The target is a winged helix-turn-helix domain-containing protein from Polynucleobacter, with the sequence: MQSSLLNDAYLRFTQLLEALEASPSFPKLDHVEKKLLEFIVTHEKQGKPLLVGDVIYANDIGSPATLHRRIAYLEKQDLIRYGPDTDGRKKCIELTPKARDYWAKLSKCVIKAAGK

The starting design is a 64-residue minibinder: MTVDEEIEEMSDEELKEYIEVFYNLLKFLKKRIEENGGSDRMEDAYILMKTIFMMLLERQAENQ

In silico complex, binder last:
Amino acid sequence: MQSSLLNDAYLRFTQLLEALEASPSFPKLDHVEKKLLEFIVTHEKQGKPLLVGDVIYANDIGSPATLHRRIAYLEKQDLIRYGPDTDGRKKCIELTPKARDYWAKLSKCVIKAAGK
Amino acid sequence: MTVDEEIEEMSDEELKEYIEVFYNLLKFLKKRIEENGGSDRMEDAYILMKTIFMMLLERQAENQ
């Protein structure tokens, strides 16, 4: 496949993304926060409960201190929530409807850019 | 509609076309990142596209 066609597809993606990010209601996340959210999305598709410790320690996204702060930020922004608390010992991370909408909009930009 | 739902609604022909495009896009982006150092935006795009590519492959495997 020609490199110019692939570069055009990437440029279409960036243009669609910029338009999406211009919306006041679209969540503004930095690189670390985006990586965390993607980690949570991919583990949700595996069907097992995702604990805070799994997010903090089962990846190389950042230091534990950084990731604790960014998980708290995601929760404050209503992008994640904690699932049913079993005696307050361990909490599962769940994606909110807001995070699912965020992911859907990003993914549509990619699919649209790739399709034409 | 979620990206999962869009992928499930794809025809077999559409699925094959998207898999080829995403494979080549990922290869293109990875080469650019390795050769020139990626920006945060380019790396974010790569990770997102890889996630979708894996979903497309899972959908194709279900047709088997």

The site is largely helical. Binder helix 2 lies across target Leu6, Ala9, Tyr10, Val110, Ile111 and Ala114. Helix 3 covers target Phe13, Trp103 and Leu106 and reaches a polar rim that includes His31, Lys34 and Glu38, while helix 1 makes a smaller contact. All structures and changes in binding described here are computed predictions, unconfirmed by measurement. Each mutant is made from, and compared with, the best design so far, called the parent.

With Phe22His, Ala45His and Glu58Asp in place, the binder is predicted to outbind the starting design. On helix 2, His22 keeps the old ring's contacts with target Val110 and Ile111, gives up Ala114 and adds a hydrogen bond to Ser107. On helix 3, Ala45 meets only target Phe13, whereas His45 also reaches Thr14 and hydrogen-bonds to Tyr10. Position 58 makes no lasting contact in either form. Histidine plausibly suits these spots, where hydroxyl groups sit among nonpolar atoms, but the whole binder also shifts and no single replacement can be credited. This mutant becomes the parent.

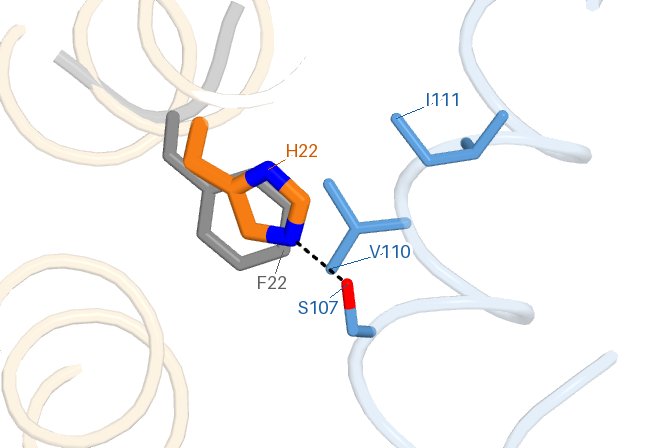
Phe22His beside target Ser107, Val110 and Ile111, with the old binder laid onto the new pose, the old side chain gray, the new one orange and target residues blue. These views use one predicted model apiece and draw its polar contacts as dashes; the text follows the consensus of the predictions, so the two can differ.

The Glu6Tyr/Leu25Phe mutant is compared with the parent, and its predicted binding is judged better. On helix 1, Tyr6 trades a salt bridge with target Lys108 for packing against Ser107 and Lys108. On helix 2, Phe25 retains leucine's contacts with target Leu6 and Tyr10 and extends to Ala9 and Val110, suggesting a better-filled hydrophobic hollow. Binder Thr2 also settles against target Pro97 and Arg100, and the backbones of binder Val3 and target Arg100 form a hydrogen bond. Both replacements are carried forward.

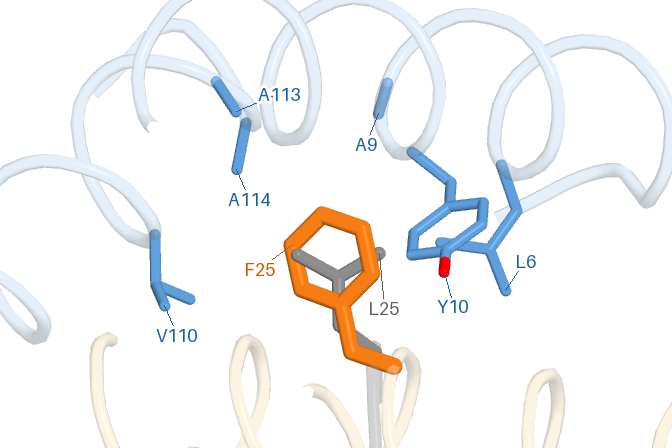
Leu25Phe among target Leu6, Ala9, Tyr10 and Val110.

The Asp4Tyr/Leu48Met mutant shows reduced binding in the model. Tyr4 gains a hydrogen bond to target Glu44 but sacrifices the aspartate's salt bridge with Arg100. In the middle of helix 3, Met48 stays on target Leu106 while exchanging Tyr102 for Leu17. Either the lost charge pair or the more flexible methionine could be responsible, and neither replacement is kept.

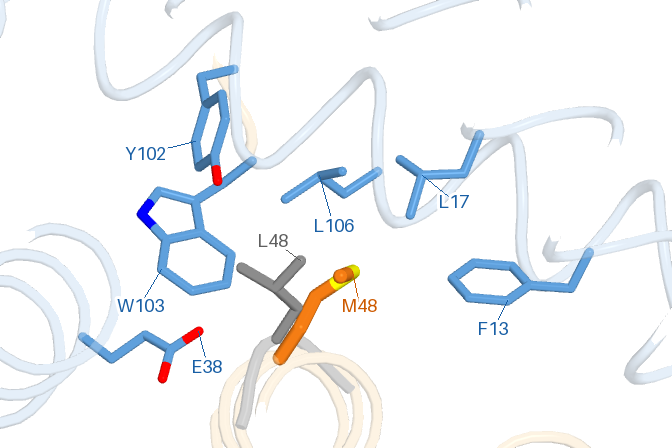
Leu48Met with target Leu17, Tyr102, Trp103 and Leu106.

Against the target, the Tyr6Thr/Tyr18Val/Ile47Arg form is predicted to perform worse than the parent. Thr6 only grazes target Ala104, where the tyrosine rests on Ser107 and Lys108. Val18 still meets target Ile111, and Arg47 adds a salt bridge to target Glu38. That new pair apparently cannot offset the lost ring packing and the release of binder Thr2 and the Val3 backbone from target Arg100.

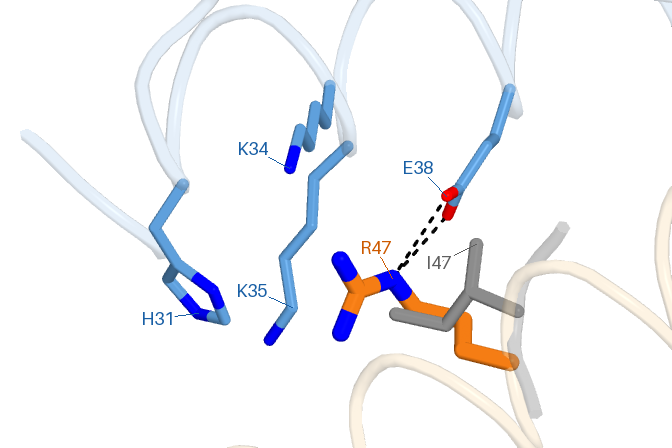
Ile47Arg near target His31, Lys34, Lys35 and Glu38.

With Asp44Ala in place, the binder is expected to fall far short of the parent. Asp44, on helix 3, hydrogen-bonds to target His31 and forms a salt bridge with Lys34. Alanine can do neither and hardly reaches them. Because this replacement stands alone, it is good evidence that the carboxylate is an important anchor on the rim. Asp44 stays.

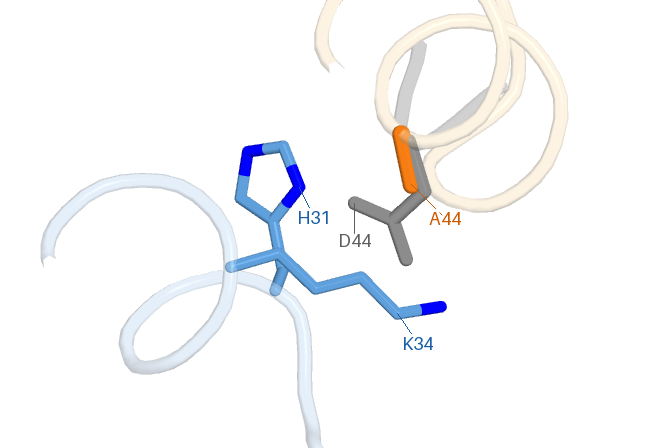
Asp44Ala opposite target His31 and Lys34.

When the Arg32Glu mutant is set against the parent, its computed binding is about equivalent. Arg32, on helix 2, donates a hydrogen bond to target Asn7, while Glu32 finds no stable partner. The bond seems to be worth little, as is common at an interface edge where water can take its place. The parent is retained.

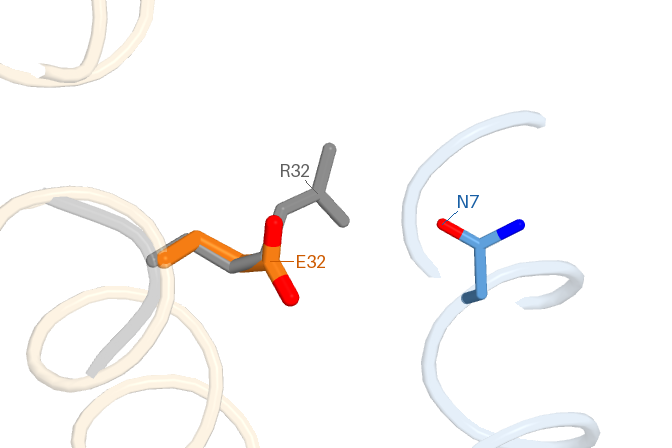
Arg32Glu and target Asn7.

The Ile52Tyr/Met55Leu mutant shows a large drop in predicted binding. Both helix 3 positions lose a hydrophobic partner: residue 52 keeps target Ser107 but leaves Leu106, and residue 55 keeps target Val41 but leaves Trp103. Tyrosine may be too bulky for the isoleucine's space, and leucine too short to span the methionine's, although this mutant cannot apportion the loss. Both are discarded.

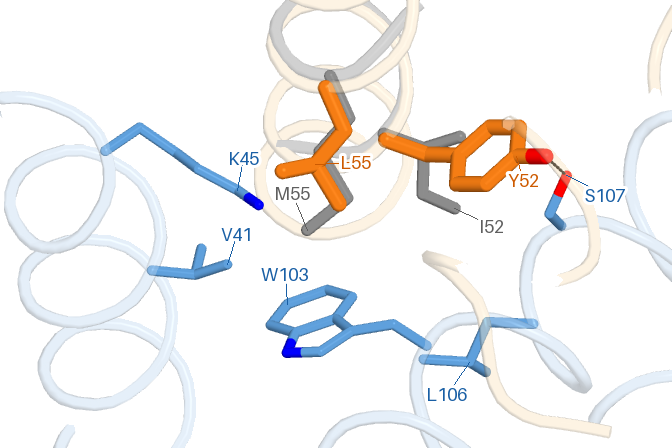
Ile52Tyr and Met55Leu with target Val41, Trp103, Leu106 and Ser107.

The Met42Ala/Leu48Arg/Asp58Gln form performs worse than the parent in the calculation. Ala42 gives up most of the methionine's contact with target Tyr10, and residue 58 only brushes target Lys45 either way. Arg48 forms a salt bridge with target Glu21 and a hydrogen bond to Tyr102, but also lies close to the positive Lys34. Repulsion, the cost of burying a charge and the lost packing may together outweigh the new bonds.

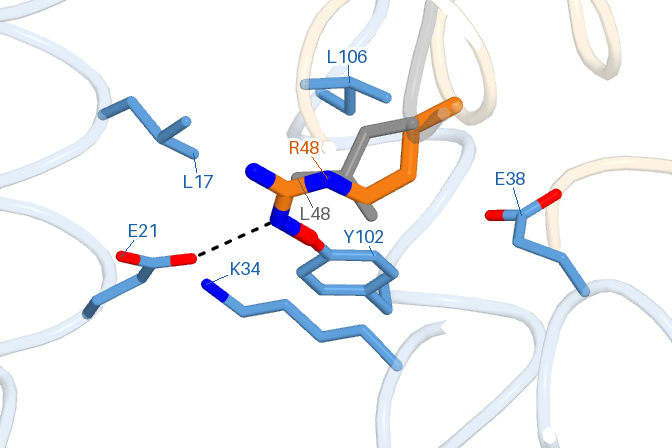
Leu48Arg among target Glu21, Lys34, Tyr102 and Leu106.

With Val21Trp in place, the modelled binder underperforms the parent. Val21, on helix 2, touches target Ile111, Ala114 and Lys116, whereas tryptophan lies on Val110, Ala113 and Ala114. Farther away, binder Thr2 loses its packing and Val3 its backbone hydrogen bond. The large ring probably changes how the binder seats, so extra hydrophobic bulk is no help here.

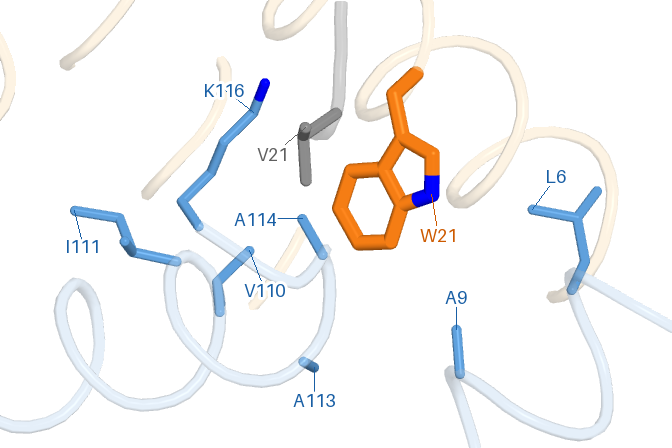
Val21Trp beside target Val110, Ile111, Ala113, Ala114 and Lys116.

The Met55Phe mutant is assessed against the parent, and its predicted binding comes out better. Phe55 preserves the contacts with target Val41 and Trp103 and adds Lys45. A rigid, broad ring is likely to fit well between these nonpolar side chains and the lysine's hydrocarbon stem. Elsewhere, binder Met1 gains a backbone hydrogen bond to target Asp101, and binder Tyr6 a hydrogen bond to target Ser107. Phe55 joins the parent.

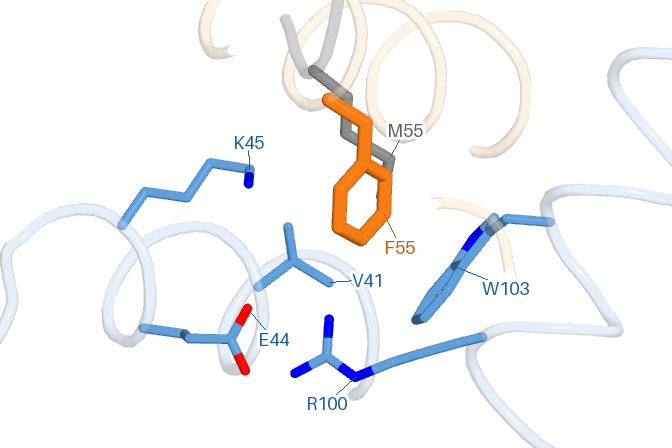
Met55Phe with target Val41, Lys45 and Trp103.

The Tyr18Val/Asp40Glu/Asp44Arg mutant shows greatly reduced binding in the model. Val18 remains on target Ile111, and Glu40 makes only a faint new contact with target His31. Arg44, however, loses the hydrogen bond to His31 and sets a positive charge beside target Lys34, where there was a salt bridge. Given the result for Asp44Ala, this reversal is the likeliest cause.

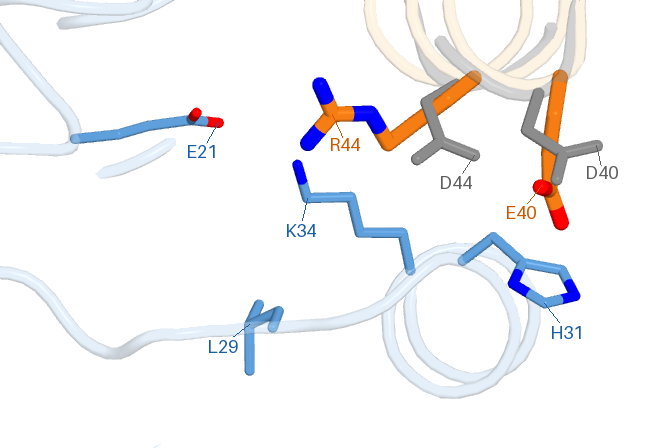
Asp44Arg and Asp40Glu near target His31 and Lys34.

Against the target, the Met1Trp/Tyr18Ile/Phe55Asp form is predicted to fare far worse than the parent. Trp1 loses the backbone hydrogen bond to target Asp101, and its neighbours Thr2 and Val3 also lose contacts. Ile18 still meets target Ile111. Asp55 pairs with target Lys45 but abandons Val41 and Trp103. A salt bridge seems a poor substitute for the ring, though the loosened N-terminus may share the blame.

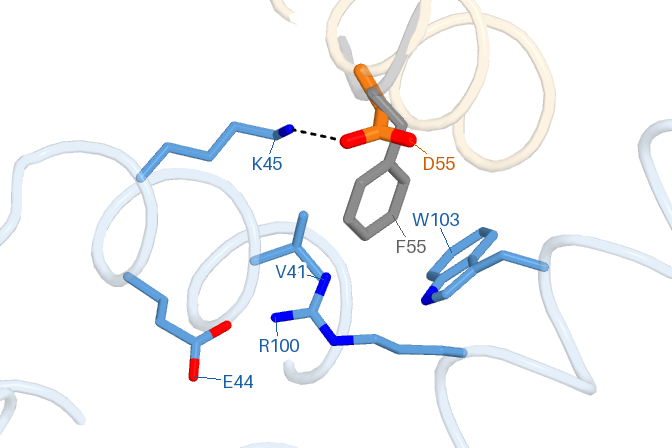
Phe55Asp with target Val41, Glu44, Lys45 and Trp103.

With Met54Arg and Phe55Glu in place, the binder is expected to trail the parent by a wide margin. Residue 54 only skims the target as either methionine or arginine. Glu55 holds none of the ring's contacts with target Val41, Lys45 and Trp103, and binder Met1 and Thr2 lose their contacts too. Putting a charge on this largely nonpolar patch is the more probable cause.

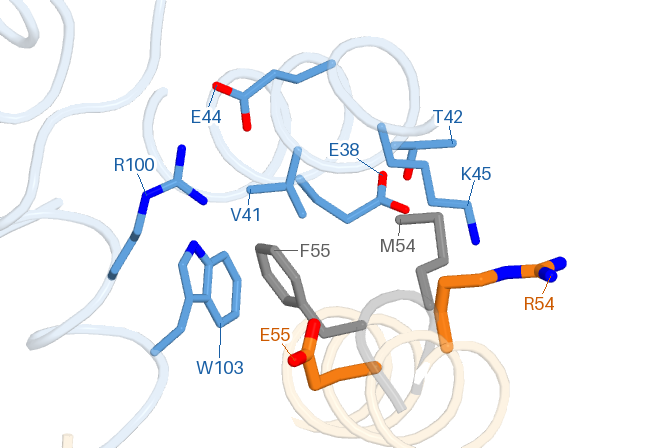
Phe55Glu and Met54Arg near target Val41, Thr42, Lys45 and Trp103.

The Phe55Leu mutant is weighed against the parent, and its computed binding is judged worse. Leucine reaches target Val41 but neither Lys45 nor Trp103, and the hydrogen bonds that arrived with Phe55 disappear. This single replacement suggests that hydrophobicity alone is insufficient at position 55, where reach matters as well. Phe55 stays.

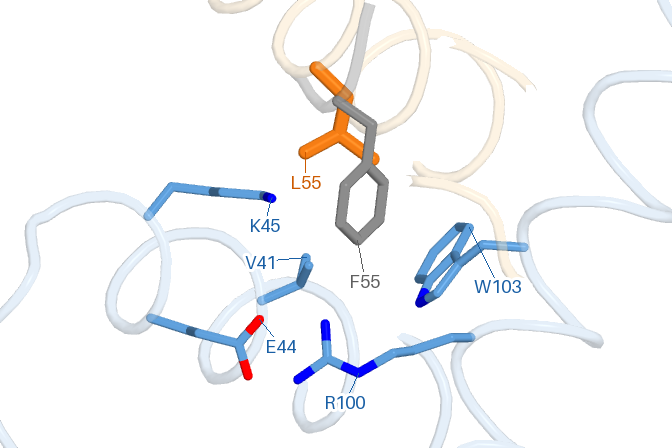
Phe55Leu with target Val41, Lys45 and Trp103.

The Asp58Glu mutant shows essentially unchanged predicted binding. Near the end of helix 3, either acid lies against target Lys45 and forms a salt bridge with it, so the extra methylene seems immaterial. The parent keeps Asp58.

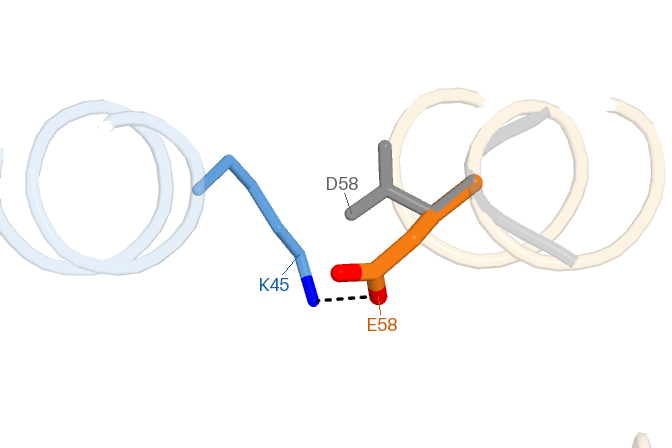
Asp58Glu beside target Lys45.

The Arg32Lys form performs on a par with the parent in the model. Here Arg32 makes only glancing contact with target Asn7, and lysine makes none that persists. As with Arg32Glu, the position appears to contribute little, and the replacement is not adopted.

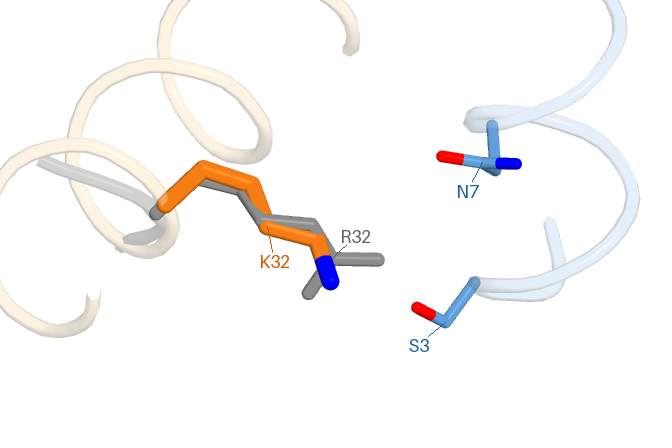
Arg32Lys near target Ser3 and Asn7.

With Val3Ile, Asp4Glu and Asp40Glu in place, the binder is predicted to outbind the parent. Ile3 keeps valine's backbone hydrogen bond and its packing against target Arg100, Trp103 and Ala104. Glu4 maintains the salt bridge with target Arg100 and now lies along that residue, despite approaching the like charge of Glu44. Glu40 reaches target His31, with which aspartate makes no lasting contact. Each side chain grows by one carbon and keeps its chemistry, perhaps giving a closer fit, but the contributions cannot be separated. All three are kept.

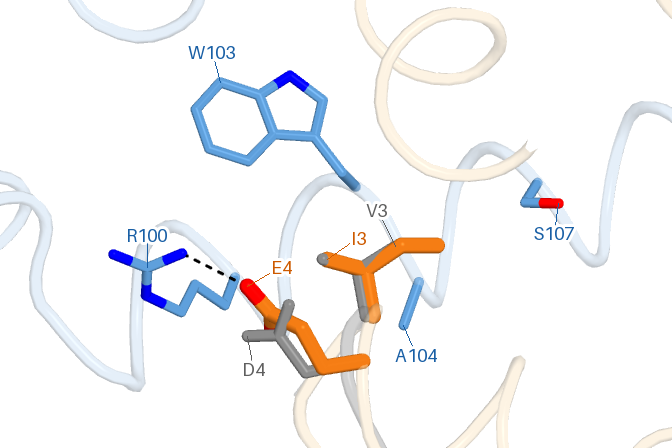
Val3Ile and Asp4Glu with target Arg100, Trp103 and Ala104.

This mutant is the best overall and is predicted to bind far better than the starting design. It carries Val3Ile, Asp4Glu, Glu6Tyr, Phe22His, Leu25Phe, Asp40Glu, Ala45His, Met55Phe and Glu58Asp: MTIEEYIEEMSDEELKEYIEVHYNFLKFLKKRIEENGGSERMEDHYILMKTIFMFLLDRQAENQ

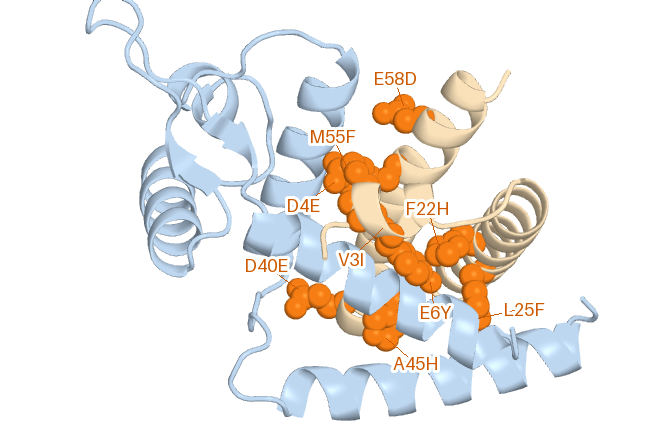
The whole final complex, with the target pale blue, the binder pale orange and the side chains that differ from the start as orange spheres.

For this target, the predictions favor a closely fitted hydrophobic face bordered by matched polar groups. The clearest preferences, each isolated by single replacements, are an aspartate at binder position 44, facing target His31 and Lys34, and a phenylalanine at 55, spanning target Val41, Lys45 and Trp103. At position 21, compact valine is preferred to tryptophan.

Evidence from combined replacements is less direct. It favors aromatic rings at binder positions 6 and 25, aliphatic side chains at 48 and 52 against target Leu106, and histidines at 22 and 45 to meet the hydroxyls of target Ser107 and Tyr10. It also favors an N-terminus seated on target Arg100, with a branched nonpolar residue at 3 and an acid at 4. Position 32 tolerates either charge, and 58 either acid.

The changes to avoid, by these predictions, are removing or reversing the charge at 44, placing a shorter or acidic side chain at 55, and probably putting a charge at 48 or a bulky ring at 52. A new salt bridge is not expected to repay the loss of good nonpolar packing.